The binder covers an exposed strand edge on a bacterial integron gene cassette protein, along with the aromatic side chains and charged loops around it.

Target sequence: MNEEQARRVVGDINAYLQQKLWFDFEVMEYQGDTLTIMGSLDISAPHDVEIRFKGVFFVSLPLEWKTDTATPPLRLMAGEEAVGLNQRFKVEQGHHIFRFTPEYYPEDFGCLVCAQAVSFEVMTPVS

Starting minibinder, 74 residues: MKRRIYIVRAELENEEGDEIKLVILRSIPDSDEESEEAEEEFREAVEELIEALVDSDSWELIGEEDYLEIVEVN

The predicted pose of the binder on its target:
Amino acid sequence: MNEEQARRVVGDINAYLQQKLWFDFEVMEYQGDTLTIMGSLDISAPHDVEIRFKGVFFVSLPLEWKTDTATPPLRLMAGEEAVGLNQRFKVEQGHHIFRFTPEYYPEDFGCLVCAQAVSFEVMTPVS
Amino acid sequence: MKRRIYIVRAELENEEGDEIKLVILRSIPDSDEESEEAEEEFREAVEELIEALVDSDSWELIGEEDYLEIVEVN
């Protein structure tokens, strides 16, 4: 997945998420090289969306957080900030750095996923 | 291809009773070369992250667990 594709998917994820006022996020599972984050509107119901990162290189996340969707909940990092992180963690070529925006956490340095690809799936309610 | 996954799980609590449970993970190729060096750098970065959280707001480290896994990636 190249940078343009990653930006497009992140844009699609945010377009979905920003249809609601907030989401609760949780690390659902990590298996193989795939990290799955689930997003929920009602924590007592089945979750509403899964965000999947493939080819994970590093992760720094809270296990659960909440995000006000007035601004994009997920960002693809770019420019000098991305270069600094790539150098610090010796990121291999072909990875992108994604950032979640949690509420009520100190300084936002711990909500990063470095991975080769991102995708998402909106859950279908069972009726 | 095999990769080494370094995982740290840390639990922090503040005076208000809020909890932060963190997962810090790094994946490197499973090879002799540079794996020990990368492991040290990962652990140092994890320690810096935890120290920043403890220093930035009355957060207390109340639990920490680390481990290594070797996984196959296709």
């Amino acid at each position: 997945m190249n940078e343009e594709q990653a930006r497009r998917v992140v844009g699609d994820i945010n377009a979905y998420l920003q249809q609601k006022l907030w989401f609760d996020f949780e690390v659902m599972e990590y298996q193989g090289d795939t990290l799955t984050i689930m997003g929920s509107l009602d924590i007592s119901a089945p979750h509403d969306v899964e965000i999947r990162f493939k080819g994970v290189f590093f992760v720094s996340l809270p296990l659960e957080w909440k995000t006000d969707t007035a601004t994009p909940p997920l960002r693809l990092m770019a420019g000098e900030e991305a270069v600094g992180l790539n150098q610090r963690f010796k990121v291999e070529q072909g990875h992108h750095i994604f950032r979640f925006t949690p509420e009520y956490y100190p300084e936002d340095f711990g909500c990063l996923v470095c991975a080769q690809a991102v995708s998402f799936e909106v859950m279908t309610p069972v009726s | 291809m095999k990769r080494r996954i370094y995982i740290v799980r840390a639990e922090l609590e503040n005076e208000e009773g809020d909890e932060i449970k963190l997962v810090i993970l790094r994946s490197i190729p499973d090879s002799d070369e540079e794996s020990e060096e990368a492991e040290e750098e990962f652990r140092e970065a994890v320690e810096e992250l935890i120290e920043a959280l403890v220093d930035s707001d009355s957060w207390e480290l109340i639990g920490e667990e680390d481990y290594l896994e070797i996984v196959e990636v296709n």

The binder's second strand pairs with the backbone of target Phe57 to Leu63, while its helix lies over target Phe89 and Phe109. Residues belong to the binder unless marked as the target's. All structures and binding changes here are computed, not measured. Each candidate is made from, and compared with, the best design so far.

Would you keep the Leu25→Arg + Pro29→Phe + Glu41→Ala candidate or drop it?

Result: Drop it; predicted binding suffers badly. Leu25 originally rests against target Tyr30 and Val59, Pro29 meets target Glu92, and Glu41 forms a salt bridge with target Lys90. No reliable complex emerges, perhaps because arginine brings charge into a nonpolar patch.

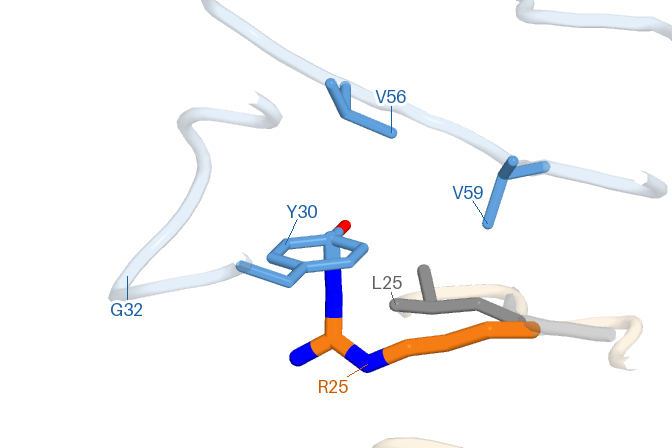
Leu25→Arg, with the old side chain gray, the new one orange, and target Tyr30, Gly32, Val56 and Val59 blue. Here and below, any dashes link polar atoms that lie close in one sampled model; the text follows the consensus of the predictions, so the two can differ.

Is binding diminished by Leu22→Asn + Ala45→Asn?

Result: No, predicted binding is about the same, and the starting design stays. Asn22 trades packing on target Pro62 for contact with target Leu61 and a hydrogen bond to target Ser60. Asn45 only grazes target Phe89. Gains and losses may cancel.

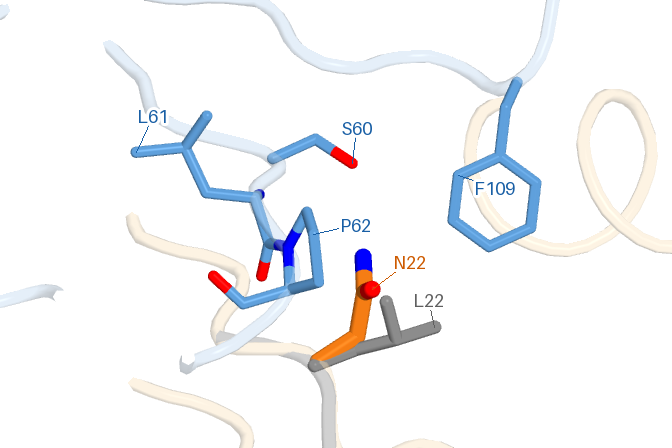
Leu22→Asn beside target Ser60, Leu61 and Pro62.

What does Leu25→Lys + Leu53→Gln do to complex formation?

Result: It is predicted to be strongly disfavoured. Both leucines covered nonpolar surface, Leu53 at target Pro106 and Phe109, and their polar replacements leave no dependable placement. Charge at position 25 is again a suspect, though not isolated.

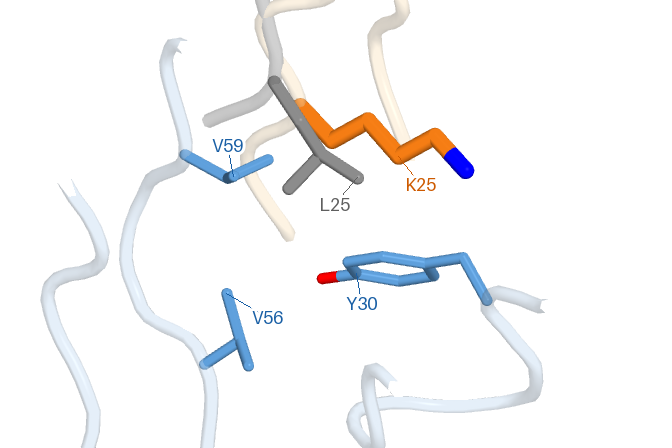
Leu25→Lys beside target Tyr30, Val56 and Val59.

Is Ile20→Thr + Lys21→Asp + Arg26→Ser one to keep or to drop?

Result: Drop it; modelled binding falls sharply. The original residues lean on target Tyr105, Leu63 and Phe58, respectively. Shortening all three may strip support from the paired strand, and the binder no longer docks convincingly.

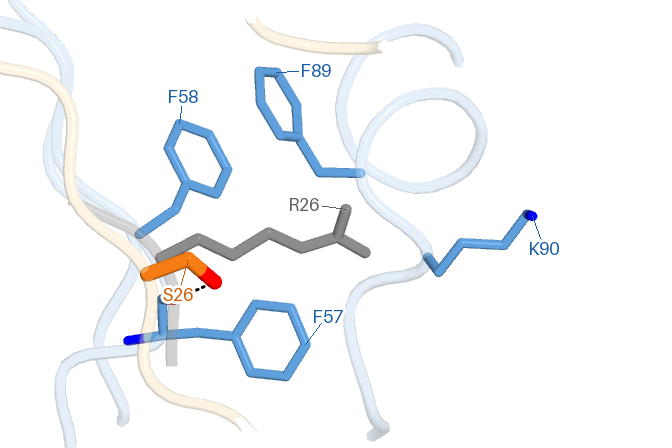
Arg26→Ser beside target Phe57, Phe58 and Phe89.

Does Val23→Leu + Arg26→Lys diminish binding?

Result: No; predicted binding is enhanced, and both mutations carry forward. Leu23 keeps the backbone hydrogen bond to target Leu61 and reaches target Val59, plausibly filling nonpolar space better. Lys26 loses arginine's bond to the backbone of target Phe89 but lies against target Phe57 and Phe58.

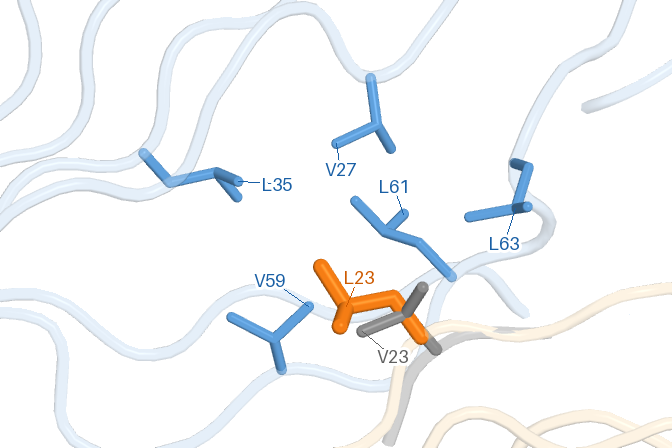
Val23→Leu among target Val27, Val59, Leu61 and Leu63.

How should Leu23→Tyr + Leu25→Ile affect complex formation?

Result: It is predicted to be heavily disfavoured. Both leucines pressed on target Val59, and the new pair yields no trustworthy arrangement. Tyrosine's ring and hydroxyl may be too bulky and polar here.

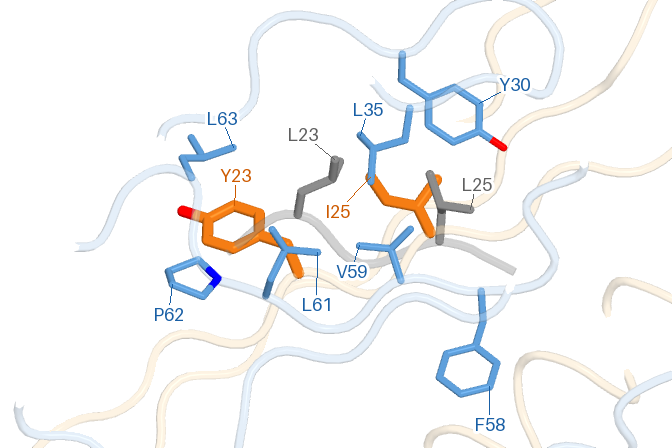
Leu23→Tyr + Leu25→Ile near target Tyr30, Val59 and Leu61.

Would you keep or drop Leu25→Ile + Ala52→Ile?

Result: Keep it; predicted binding improves. Ile25 preserves the strand pairing and the packing on target Tyr30 and Val59. On the helix, Ile52 reaches target Phe89 and Leu112, where alanine made no lasting contact. Since Ile25 is tolerated here, Tyr23 was probably the previous candidate's problem.

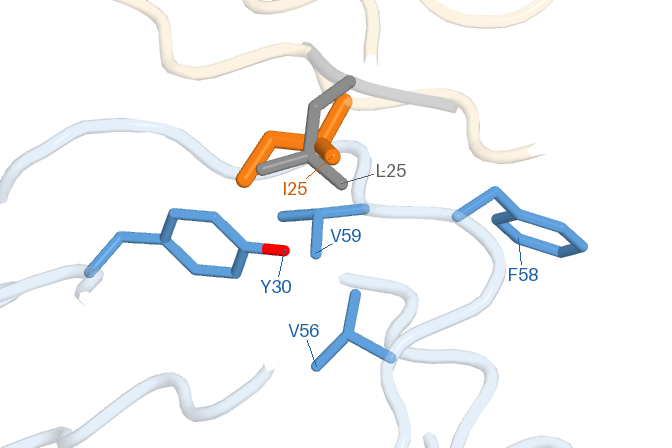
Leu25→Ile beside target Tyr30, Phe58 and Val59.

Is binding diminished in the Ile5→Val + Ile24→Phe + Val71→Ile candidate?

Result: No; computed binding is enhanced, and all three are kept. Val5 still meets target Tyr30, Phe24 extends from target Ser60 to Phe109, and Ile71 settles against target Gly32 and Asp33. Broader packing is a likely reason, though no single mutation can be credited.

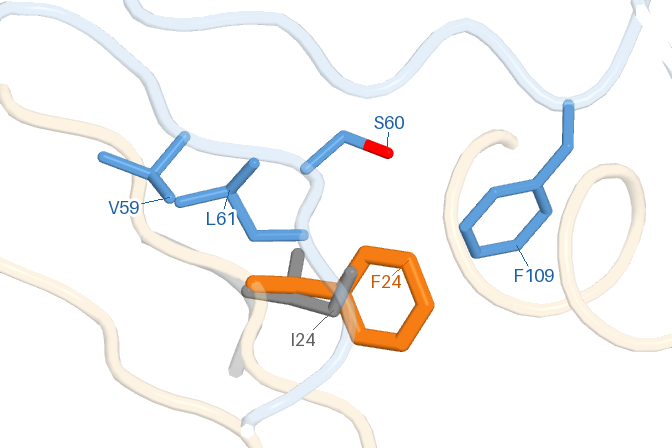
Ile24→Phe beside target Ser60 and Phe109.

What would you predict for complex formation with Ile7→Leu + Leu23→Ile + Lys26→Pro?

Result: It is predicted to be greatly disfavoured, with no credible bound structure. Ile7 touched target Tyr30, Leu23 nestled among target Val27, Val59 and Leu63, and Lys26 lay on target Phe57. Proline lacks a backbone amide hydrogen and may distort the pairing strand.

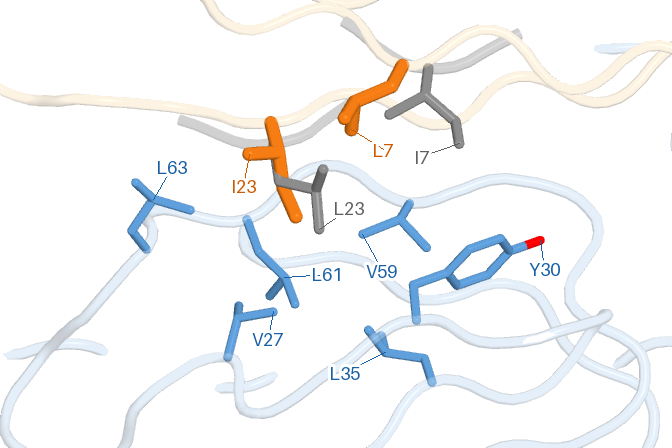
Leu23→Ile + Ile7→Leu near target Val27, Tyr30 and Val59.

Should Ile7→Val + Leu22→Lys be kept or dropped?

Result: Drop it; predicted binding suffers. Val7 still touches target Tyr30, and Lys22 adds hydrogen bonds to target Ser60, Phe109 and Gly110. However, Leu23 loses packing on target Val59 and Leu63, and Glu41 loses its salt bridge, which may outweigh the new bonds.

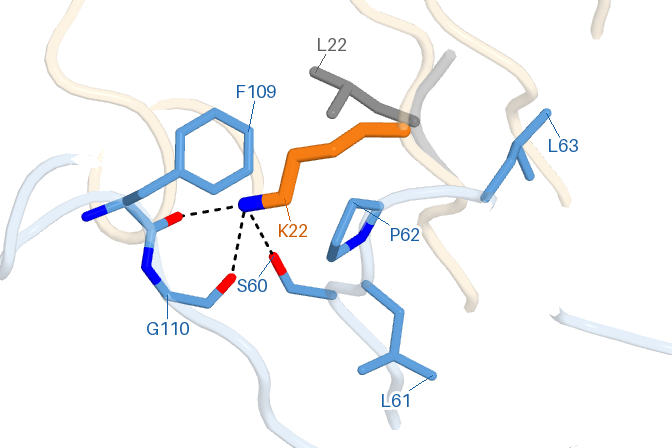
Leu22→Lys beside target Ser60, Pro62, Phe109 and Gly110.

Does binding weaken with Glu33→Pro + Ala45→Ile + Asp57→His?

Result: No; it is predicted to strengthen, making this the best design so far. Ile45 lies against target Arg88 and Phe89, whereas alanine only brushed the latter. Pro33 and His57 make no steady contact, so fuller helix packing is the visible, though unproven, explanation.

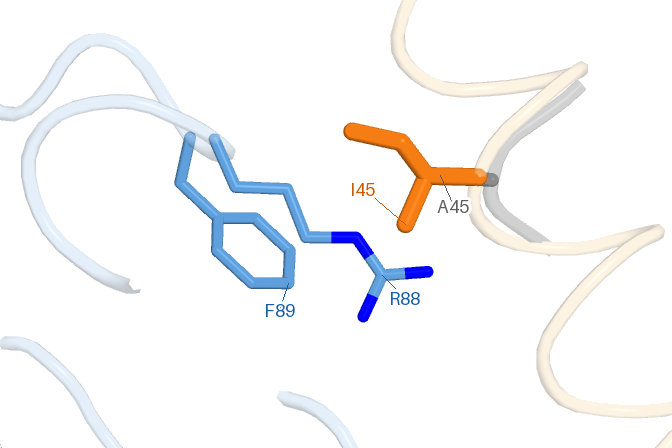
Ala45→Ile beside target Arg88 and Phe89.

How does complex formation respond to Lys21→Arg + Pro29→Lys + Asp32→Asn?

Result: It is predicted to be essentially unaffected, so these mutations are set aside. Arg21 adds a salt bridge to target Glu64, Lys29 packs more closely on target Glu92, and Asn32 stays off the interface. The added contacts bring no evident gain.

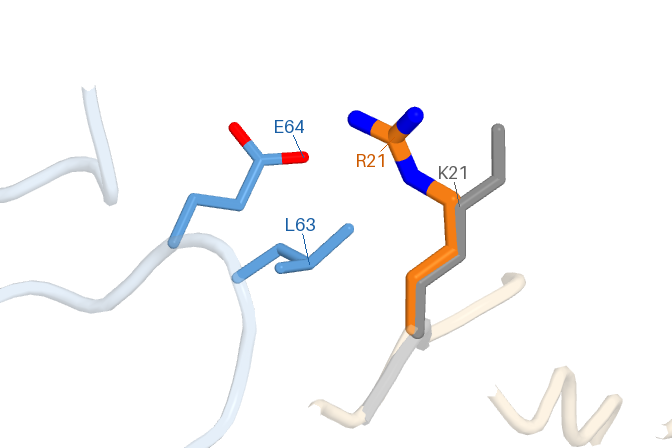
Lys21→Arg beside target Leu63 and Glu64.

Would you keep Lys21→Arg + Ser31→Asp + Trp59→Ala + Glu69→Ile or drop it?

Result: Keep it; modelled binding improves. Arg21 again pairs with target Glu64, Ile69 skims target Tyr30, and Asp31 and Ala59 make no lasting contact. The same bridge accompanied no gain before, so new helix contacts may matter more: Ile52 with target Phe109, Ser56 with target Pro106, and His57 with the backbone of target Tyr104.

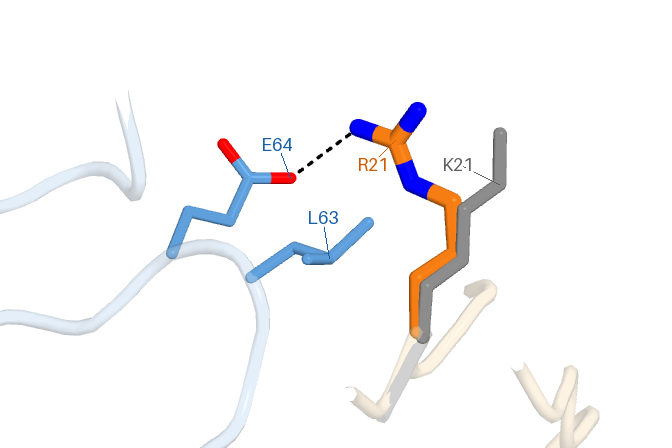
Lys21→Arg with target Leu63 and Glu64.

Is binding diminished by Arg3→Asn + Glu48→Trp + Ile71→His?

Result: Yes, predicted binding is diminished. The salt bridges from Arg3 to target Glu92 and from Glu48 to target Arg88 disappear. Trp48 still lies on that arginine and His71 meets target Gly32 and Asp33, apparently without making up for the lost charge pairing.

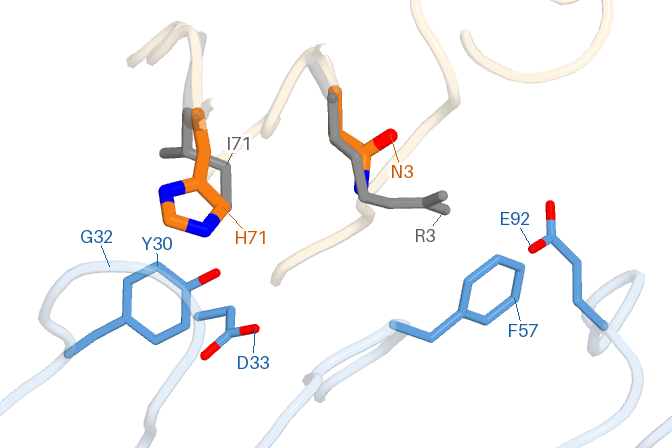
Ile71→His + Arg3→Asn near target Gly32, Asp33 and Glu92.

What happens to complex formation with Arg3→Ser + Leu49→Gly + Val73→Leu?

Result: It is predicted to be strongly disfavoured. Ser3 gives up the bridge to target Glu92, Gly49 scarcely reaches target Phe109, and Leu73 loses a faint contact with target Asp33. Glycine probably leaves a gap and may also loosen the helix.

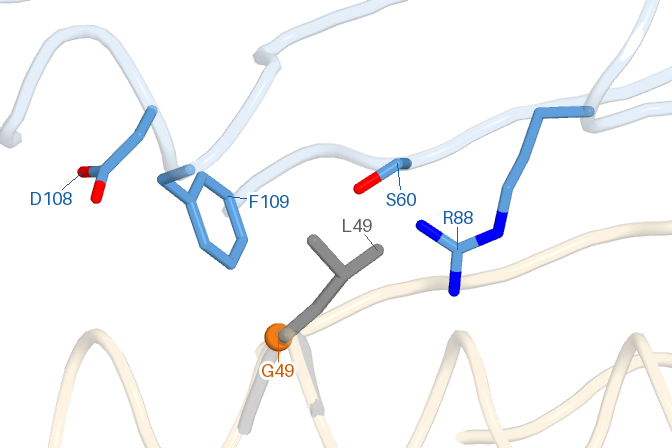
Leu49→Gly near target Ser60, Arg88 and Phe109.

Would you keep or drop Arg3→Gln + Arg21→Phe?

Result: Drop it; computed binding suffers. The salt bridges to target Glu92 and Glu64 are gone, and Phe21 touches target Leu63 without the former backbone hydrogen bond. These acidic loops seem to prefer basic partners.

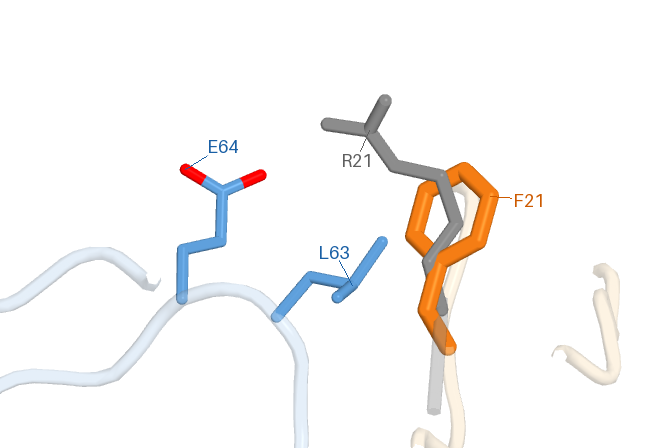
Arg21→Phe beside target Leu63 and Glu64.

Does Arg3→Gln + Leu22→Phe + Leu23→Glu diminish binding?

Result: Yes, predicted binding is greatly diminished, and the binder finds no reliable position. Arg3 had paired with target Glu92, and Leu22 rested on target Pro62. The likeliest cost is placing the charge of Glu23 among target Val27, Val59 and Leu63.

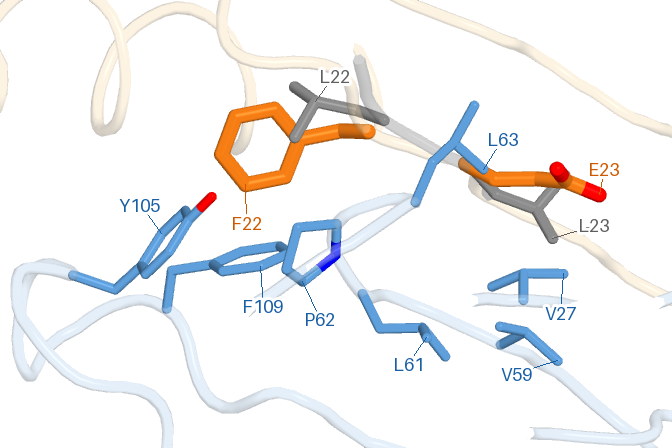
Leu23→Glu + Leu22→Phe near target Val27, Val59, Pro62 and Leu63.

How would Leu23→Val + Ile45→Lys + Ile52→Glu affect complex formation?

Result: It is predicted to be sharply disfavoured. Val23 no longer reaches target Val27 and Val59, and Lys45 puts a like charge near target Arg88. Glu52 bridges to that arginine but abandons target Pro106, Asp108 and Phe109, apparently a poor exchange.

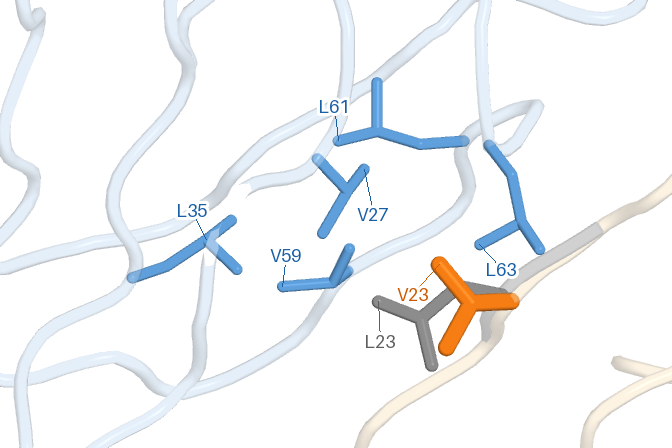
Leu23→Val among target Val27, Val59, Leu61 and Leu63.

The best design overall is the candidate that added Lys21→Arg + Ser31→Asp + Trp59→Ala + Glu69→Ile to the mutations already kept. It is predicted to bind far better than the starting design, through a confidently modelled interface.

Final sequence: MKRRVYIVRAELENEEGDEIRLLFIKSIPDDDPESEEAEEEFREIVEELIEILVDSHSAELIGEEDYLIIIEVN

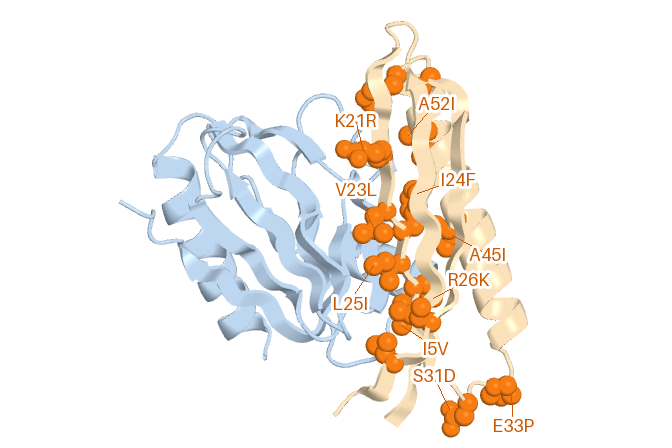
The final complex, with the target pale blue, the binder pale orange, and side chains that differ from the start as orange spheres.

What does this target want from a binder?

The predictions favour a strand whose positions 21, 23, 25 and 27 pair with the backbone of target Leu63, Leu61, Val59 and Phe57. Leucine at 23 and isoleucine or leucine at 25 suit the adjoining nonpolar patch. Phe24 and sizeable aliphatic helix residues at 45, 49, 52 and 53 cover the surface around target Phe89, Pro106 and Phe109. At the rim, the favoured designs place basic residues at 3 and 21 opposite target Glu92 and Glu64, and glutamates at 41 and 48 opposite target Lys90 and Arg88.

Although the mutations came in groups, the predictions argue against charge at 23 or 25, tyrosine at 23, proline at 26, glycine at 49, and giving up nonpolar packing for extra polar bonds.